# A helical minibinder against a nucleotidyltransferase domain

The starting design was an 85-residue minibinder whose three helices lay against a nucleotidyltransferase domain-containing protein from Gammaproteobacteria.

Target sequence: MTEALTKLAEKDLQILTLWIYGSQARGDAGCTSDWDLAVIFAEWKDDALERRLRPETLALDWQEELKLPEGQLSIVDLACCPVPLGWSVLSEGQLLVDKKPEIRMAVESRIFSIWELDYLHAQQGRA

Starting binder: SGFTEEEFEDYIKQFKKRARAFLRLLRRKKKMKKDGGKDDETEELEKELREFKKEFNEFLKKLDEEYGDFFPEFRERRRKKFRKR

Predicted structure:
């Protein structure tokens, strides 16, 4: 599966970065069939609907190409996902494709900055 | 305070479900237009697409109002607003 996903992402010029995360990345999935994926796209879509539909379009297309049942792939756009989900990808994810490290690092830095504010609040609550 | 991990997961699941329903409608419309589909079927499908787009934009607005600090795109707008004041 990971080898097939890597090849699909490598040949797609609009995909700069691919991770797996969740149970497949943690190694506790075993025989589960669900795959949690994160991507960074090359182009920013100004239209919010178009931007948020793009990962779902990709999931439907990849499921068809790989002959997977509906719902087997869950894909998020790391550039505009909720920060807690972005943190999960960065802290437990496995990087499979990294065409533009400078763009990846910029997205990571933005997620870390926002998470740091929330993390500091949670740390004070523990004391 | 923030919202729980469970609340985030629920919102993401609902969003993906709505997004995939909308994509199925779009693909049906493209097929009907390509095949020279009937005008009344095309108009009804276009009405459904407009209604879904309206619902989706309302969903995004609610997300920004309730959870804007957790989305990078909405957080940047809030920082710029504070810096201007």
């Amino acid at each position: 599966m990971t080898e097939a996903l890597t090849k699909l992402a490598e040949k797609d010029l609009q995909i700069l970065t691919l991770w797996i995360y969740g149970s497949q990345a943690r190694g506790d999935a075993g025989c589960t069939s669900d795959w949690d994926l994160a991507v960074i796209f090359a182009e920013w879509k100004d239209d919010a609907l178009e931007r948020r539909l793009r990962p779902e379009t990709l999931a439907l297309d990849w499921q068809e190409e790989l002959k997977l049942p509906e719902g087997q792939l869950s894909i998020v756009d790391l550039a505009c996902c909720p920060v807690p989900l972005g943190w999960s990808v960065l802290s437990e994810g496995q990087l499979l494709v990294d065409k533009k490290p400078e763009i990846r690092m910029a997205v990571e830095s933005r997620i870390f900055s926002i998470w740091e504010l929330d993390y500091l609040h949670a740390q004070q609550g523990r004391a | 305070s923030g919202f729980t991990e469970e609340e985030f997961e629920d919102y993401i699941k609902q969003f993906k479900k709505r997004a995939r329903a909308f994509l199925r409608l779009l693909r049906r419309k493209k097929k009907m237009k390509k095949d020279g589909g009937k005008d009344d079927e095309t108009e009804e499908l276009e009405k459904e697409l407009r209604e879904f787009k309206k619902e989706f934009n309302e969903f995004l607005k609610k997300l920004d109002e309730e959870y804007g600090d957790f989305f990078p795109e909405f957080r940047e707008r809030r920082r710029k607003k504070f810096r201007k004041r």

Binder helix 1 rested Leu23 on the target's Leu53, Glu56, Thr57 and Leu60, while its Lys16, Arg20 and Arg27 paired with nearby acids. Helix 2 covered target Leu49, and the turn into helix 3 met the target around Val83. All structures and binding changes came from computational prediction, with nothing measured at the bench. Each candidate carried binder mutations and was compared with the reference, the best design up to that point.

## The edges of helices 1 and 2

The first candidate, Arg24→Ile, was predicted to be an improved binder and became the reference. Arginine had made no steady contact, whereas isoleucine lay against target Leu60 and Glu70. Extending the nonpolar patch probably outweighed the contact lost between binder Phe22 and target Leu49.

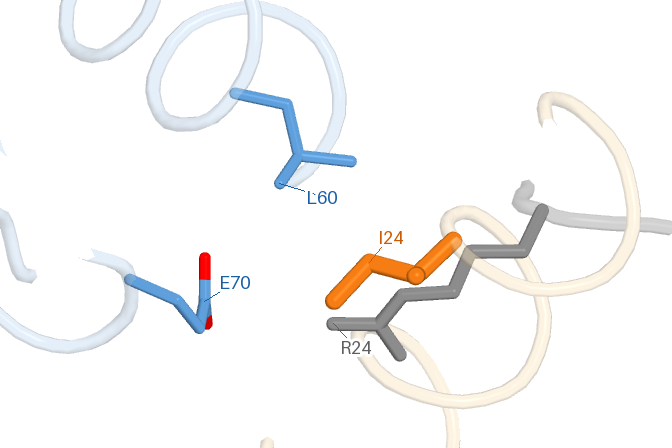
Arg24→Ile beside target Leu60 and Glu70, with the old side chain gray, the new one orange and target residues blue. Only one of the repeated predictions is pictured each time, with dashes for its possible hydrogen bonds; the text follows the consensus of the predictions, so the two can differ.

According to the prediction, Glu9→Leu, Glu46→Arg, Phe56→Leu and Asn57→Arg together bound better, and all were carried forward. Unlike the asparagine, Arg57 reached the target, forming a salt bridge with its Asp47 and leaning on its Leu49. Leu56 still touched that same leucine, while binder positions 9 and 46 had no steady partners. Arg57 offered the likeliest explanation but was never tested alone.

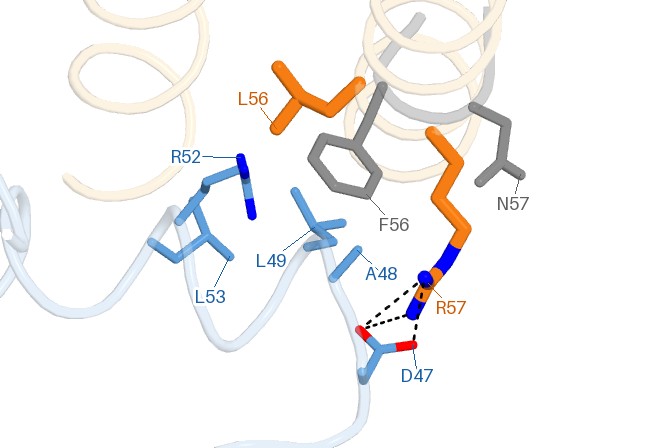
Phe56→Leu and Asn57→Arg near target Asp47, Leu49 and Leu53.

Asp39→Gly left predicted binding flat, and the reference stood. Neither residue at this helix 2 position engaged the target.

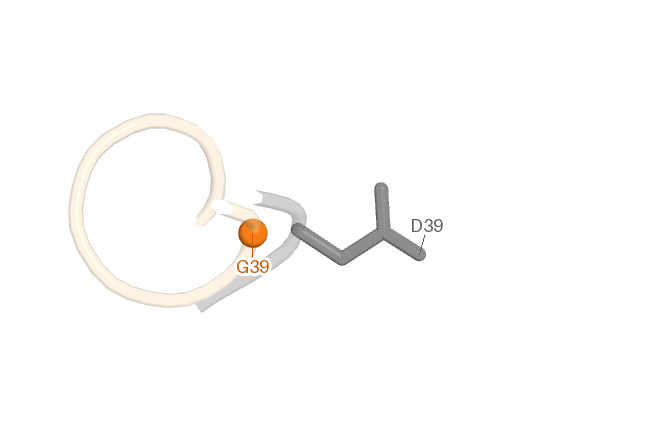
Asp39→Gly, with the old binder overlaid on the new pose and no target residue nearby.

## The central face and the turn into helix 3

The candidate with Gly2→Val, Lys16→Arg, Phe71→Arg and Glu73→His was expected to bind about as strongly as the reference and was not kept. Val2 made no contact, and Arg16 retained the salt bridge to target Glu56. In a shifted pose, Arg71 moved to target Trp44, close to the like charge of target Arg51, and His73 traded salt bridges for a hydrogen bond to the target's Cys81 backbone. Contacts with target Val83 were lost, so gains and losses may have cancelled.

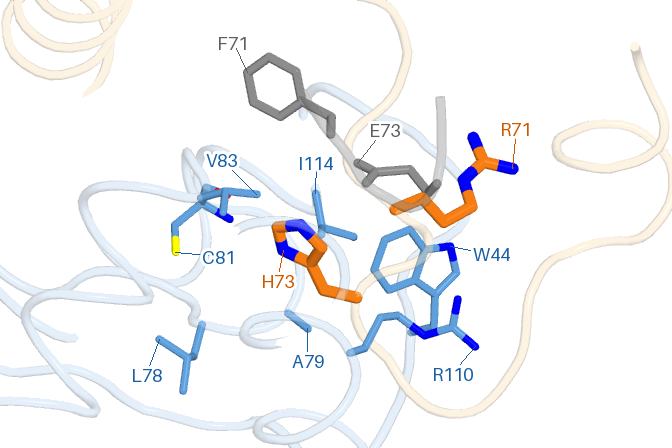
Glu73→His and Phe71→Arg near target Trp44 and Cys81, with the old binder overlaid.

For Ile12→Leu, Arg20→Lys and Lys53→Trp, the computed verdict was a severely impaired binder. It could not be placed reliably, leaving only the old contacts as clues. Arg20 had bridged target Glu56 and Glu70 and bonded to the target's Leu73 backbone, a network lysine might not sustain. Tryptophan may also have crowded target Leu49.

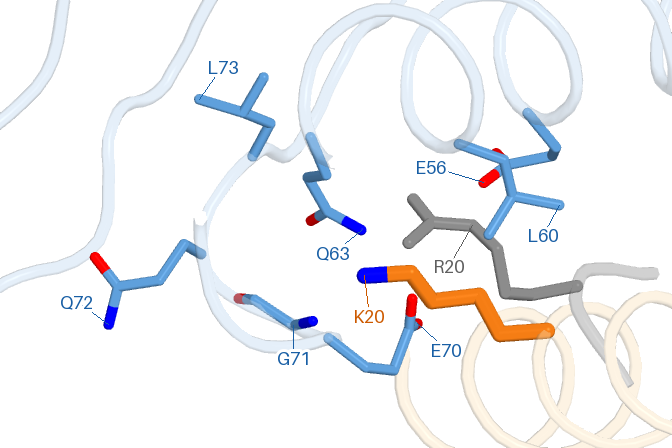
Arg20→Lys laid onto the earlier pose, near target Glu56, Glu70 and Leu73.

The prediction put Phe15→Glu, Phe70→Ile and Pro72→Glu far below the reference. Glu15 gained a salt bridge to target Arg52, but the binder shifted. Its position 70 lost the backbone hydrogen bond to target Val83, and Glu72 kept none of proline's packing against target Val83, Arg110 and Ile114. A carboxylate plausibly suited that partly nonpolar site poorly.

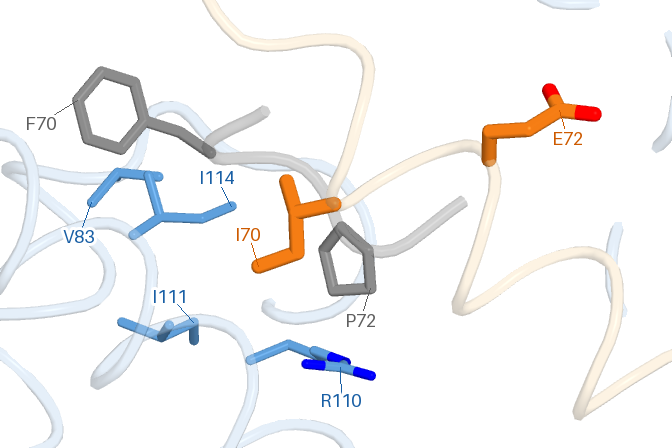
Phe70→Ile and Pro72→Glu near target Val83, Arg110 and Ile114, with the old binder overlaid.

Ala19→Phe, Phe22→Met and Leu56→Trp sent predicted binding sharply down, and no dependable pose emerged. Ala19 had only grazed target Leu53 and Glu56, while Phe22 and Leu56 had covered target Leu53 and Leu49, respectively. The new, rigid rings may have overfilled this region, although no single mutation could be blamed.

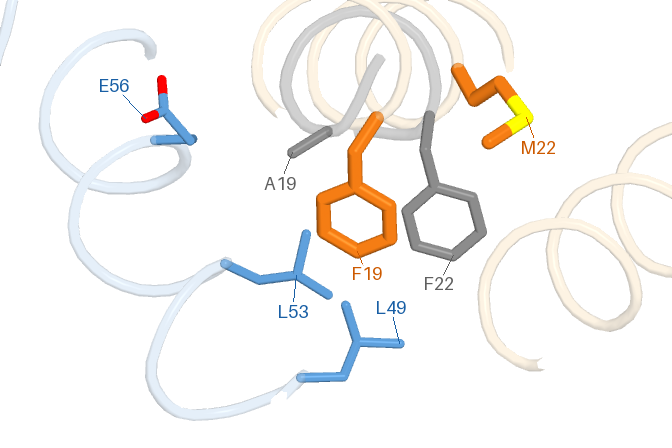
Phe22→Met and Ala19→Phe laid onto the earlier pose, near target Leu49, Leu53 and Glu56.

The candidate with Ile12→Asn, Leu23→Tyr, Glu73→Arg and Glu76→Asp was expected to bind far less strongly. The pose moved, and Tyr23 hydrogen-bonded to target Asp61 but gave up leucine's contacts with target Leu53 and Glu56. Charge reversal at binder position 73 exchanged target Arg51 and Arg52 for Asp118, while Asn12 left target Pro82 and Asp76 lost target Arg110. The new polar contacts apparently could not repay these losses.

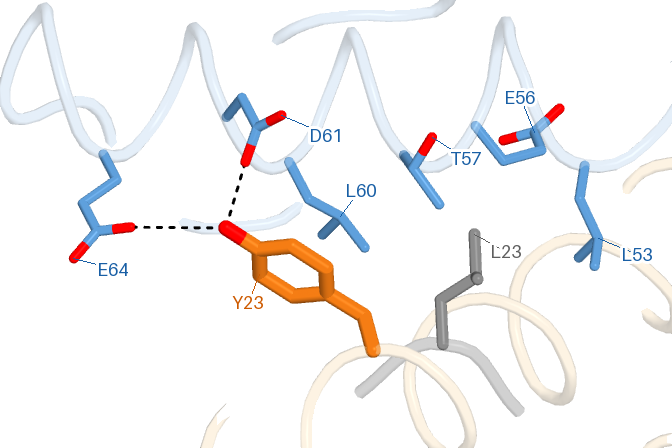
Leu23→Tyr among target Leu53, Thr57, Leu60 and Asp61.

Lys16→Arg alone was computed to be an equivalent binder and was not retained. Arginine preserved the salt bridge to target Glu56 and the hydrogen bond to the target's Ile75 backbone. An added bond to target Ser74 brought no evident benefit, suggesting that either long cation served.

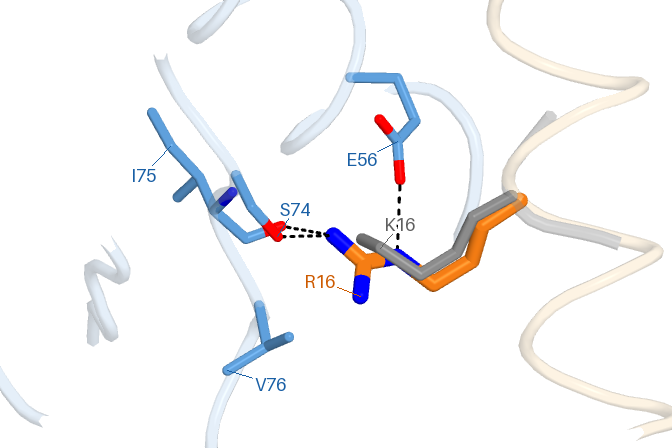
Lys16→Arg beside target Glu56, Ser74 and Ile75.

According to the prediction, Phe71→Arg alone bound much like the reference, which stayed in place. The side chain left target Arg52, Cys81 and Pro82 for Trp44. As the pose shifted, the turn released target Val83 and binder Arg27 gained a salt bridge to target Glu64, perhaps in compensation.

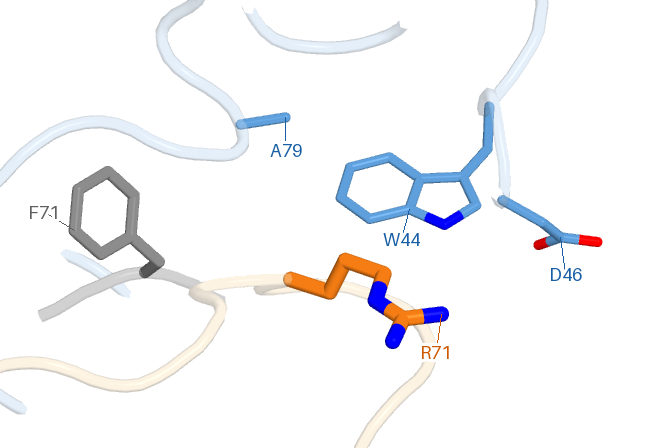
Phe71→Arg near target Trp44, Asp46 and Ala79, with the old binder overlaid.

With Glu5→Tyr, Lys53→Tyr and Glu73→Gln, modelled binding fell steeply. None of the new residues held a steady contact in the altered pose. Lys53 had rested on target Leu49, and Glu73 had paired with target Arg51 and Arg52. Neutral glutamine could not form those salt bridges, but an earlier candidate had lost them without net harm, so their loss was probably not the whole explanation.

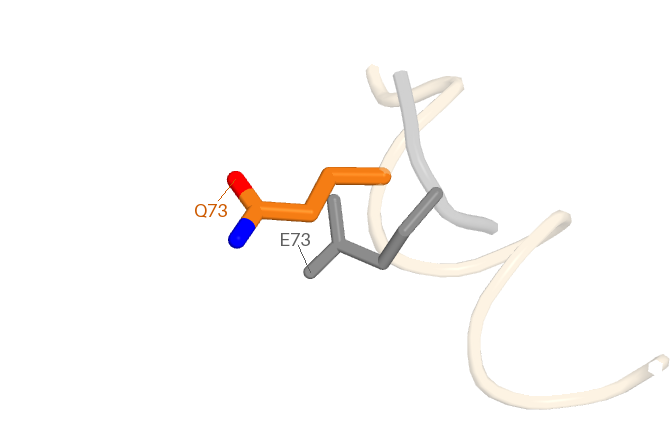
Glu73→Gln, with the old binder overlaid on the new pose and no target residue nearby.

For Lys16→Glu, Arg20→Leu, Leu23→Tyr and Pro72→Arg, the predicted verdict was a greatly impaired binder, with no trustworthy pose. The mutations removed the cations that had paired with target Glu56, enlarged the central leucine and put a positive charge where proline had met target Arg110. Repulsion and poor fit could both have contributed.

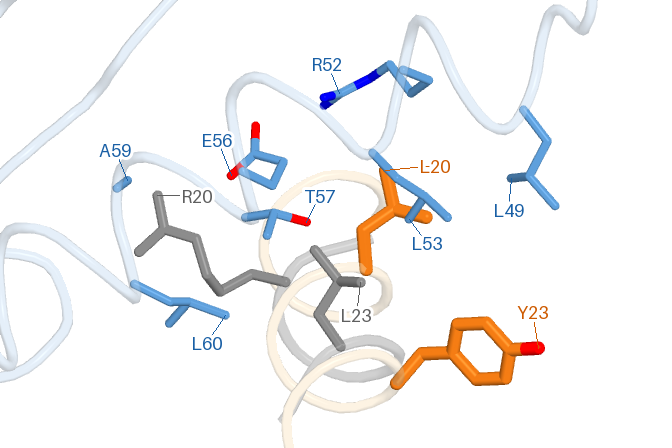
Arg20→Leu and Leu23→Tyr with target Leu53, Glu56 and Leu60.

## Along the target helix from Ala48 to Glu64

Leu60→Tyr on the binder was predicted to bind worse than the reference. Leucine had touched target Ala48, Leu49 and Arg52. Tyrosine lost the Leu49 contact, and binder Phe70 parted from target Pro84. A compact aliphatic side chain seemed to fit here better than a long, polar-tipped ring.

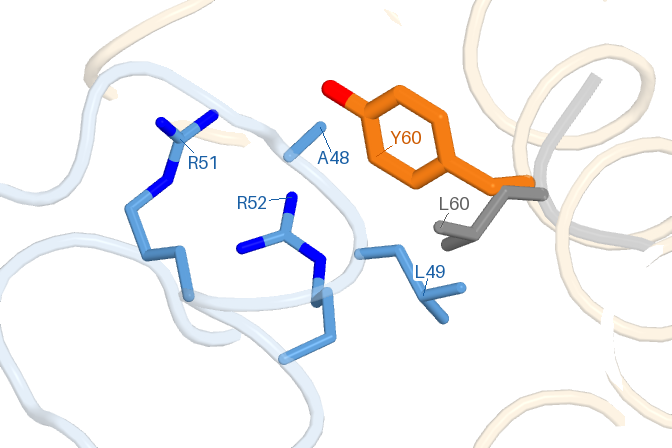
Binder Leu60→Tyr beside target Ala48, Leu49 and Arg52.

Ile12→Glu, Arg27→Lys, Pro72→Ile and Arg75→Gln left computed binding level and were not adopted. Glu12 still touched target Pro82, and Lys27 paired with target Glu64 instead of Asp61. Ile72 kept target Val83 and Ile114 covered and added a backbone hydrogen bond to target Cys81, possibly offsetting the loss of Arg75's salt bridge to target Asp118.

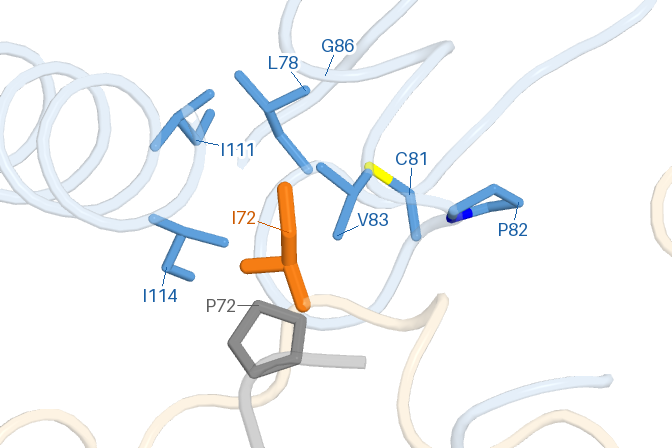
Pro72→Ile among target Cys81, Val83, Ile111 and Ile114.

The candidate with Arg27→Ser, Lys53→Phe and Leu60→His was expected to bind much more weakly, and its placement was uncertain. Serine was presumably too short to replace arginine against target Leu60 and Asp61. The other mutations both altered the cover over target Leu49, so the causes could not be separated.

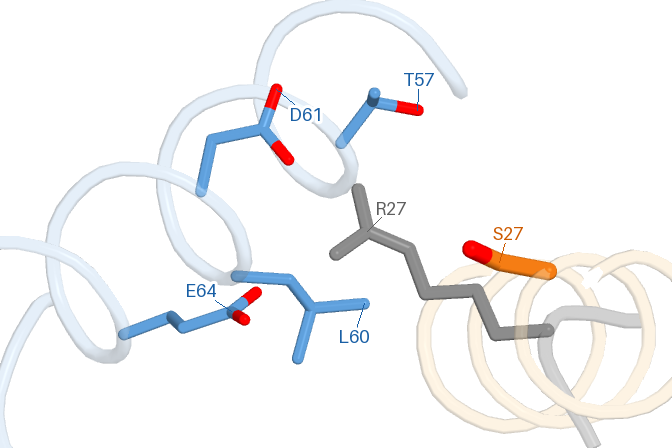
Arg27→Ser laid onto the earlier pose, near target Thr57, Leu60 and Asp61.

Leu23→Glu by itself gave a severely impaired binder in the prediction, with no reliable pose. Leucine had nestled among target Leu53, Glu56, Thr57 and Leu60. Glutamate would have buried a charge among leucines and beside another acid, a likely reason for so large a loss.

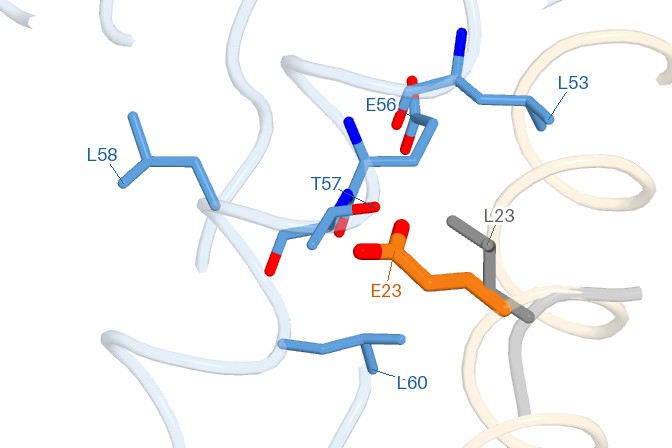
Leu23→Glu laid onto the earlier pose, among target Leu53, Glu56, Thr57 and Leu60.

According to the prediction, Glu5→Val, Ile12→Tyr and Ala19→Met bound better, and this candidate became the reference. Val5 gained contact with target Pro84, and Tyr12 stayed on target Pro82. Where alanine had scarcely reached, Met19 spread across target Leu49, Arg52, Leu53 and Glu56. Binder Phe74 replaced Phe15 and Leu60 against target Arg52, and binder Lys53 paired with target Glu50. Flexible methionine may have filled space that the earlier phenylalanine could not fit, though neither was tested alone.

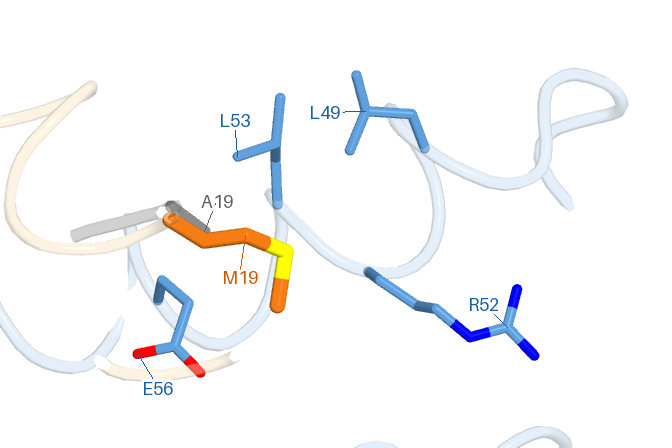
Ala19→Met beside target Leu49, Arg52, Leu53 and Glu56.

## The interface as a whole

That candidate was the best overall, with a confidently modelled interface and predicted binding far better than at the start. It carried Glu5→Val, Glu9→Leu, Ile12→Tyr, Ala19→Met, Arg24→Ile, Glu46→Arg, Phe56→Leu and Asn57→Arg.

Final binder: SGFTVEEFLDYYKQFKKRMRAFLILLRRKKKMKKDGGKDDETEELRKELREFKKELREFLKKLDEEYGDFFPEFRERRRKKFRKR

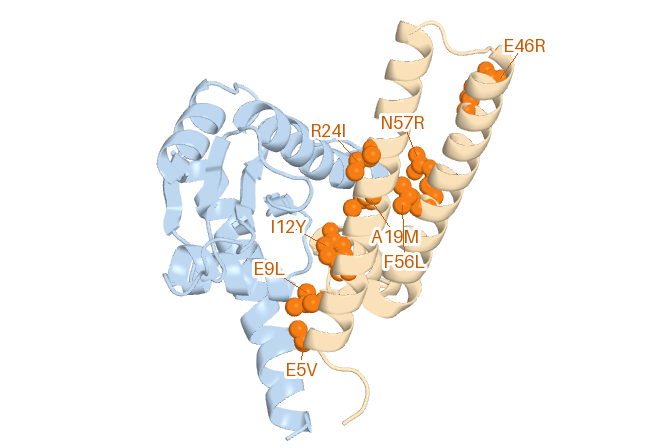
The final complex, with the target pale blue, the binder pale orange and side chains changed from the start as orange spheres.

The predictions favored a largely aliphatic surface over target Leu49, Leu53 and Leu60, supplied by binder Met19, Leu23, Ile24, Leu56 and Leu60. Single mutations gave the clearest evidence at binder positions 23, 24 and 60. Around this core, the favored design placed long cations at positions 16, 20, 27, 53 and 57 to meet the target's acids, and Glu73 opposite target Arg51 and Arg52. Nonpolar or aromatic residues at binder positions 5, 8, 9 and 12 covered the target from Pro82 to Leu85, while position 72 appeared to suit proline or isoleucine.

Arginine was tolerated at binder positions 16 and 71 without predicted gain. The predictions disfavored an acid at position 23 and tyrosine at 60. Less directly, because the mutations came in groups, they argued against aromatic rings at 19, 23 and 53, tryptophan at 56, a charge at 72, and stripping helix 1 of the cations at 16, 20 and 27.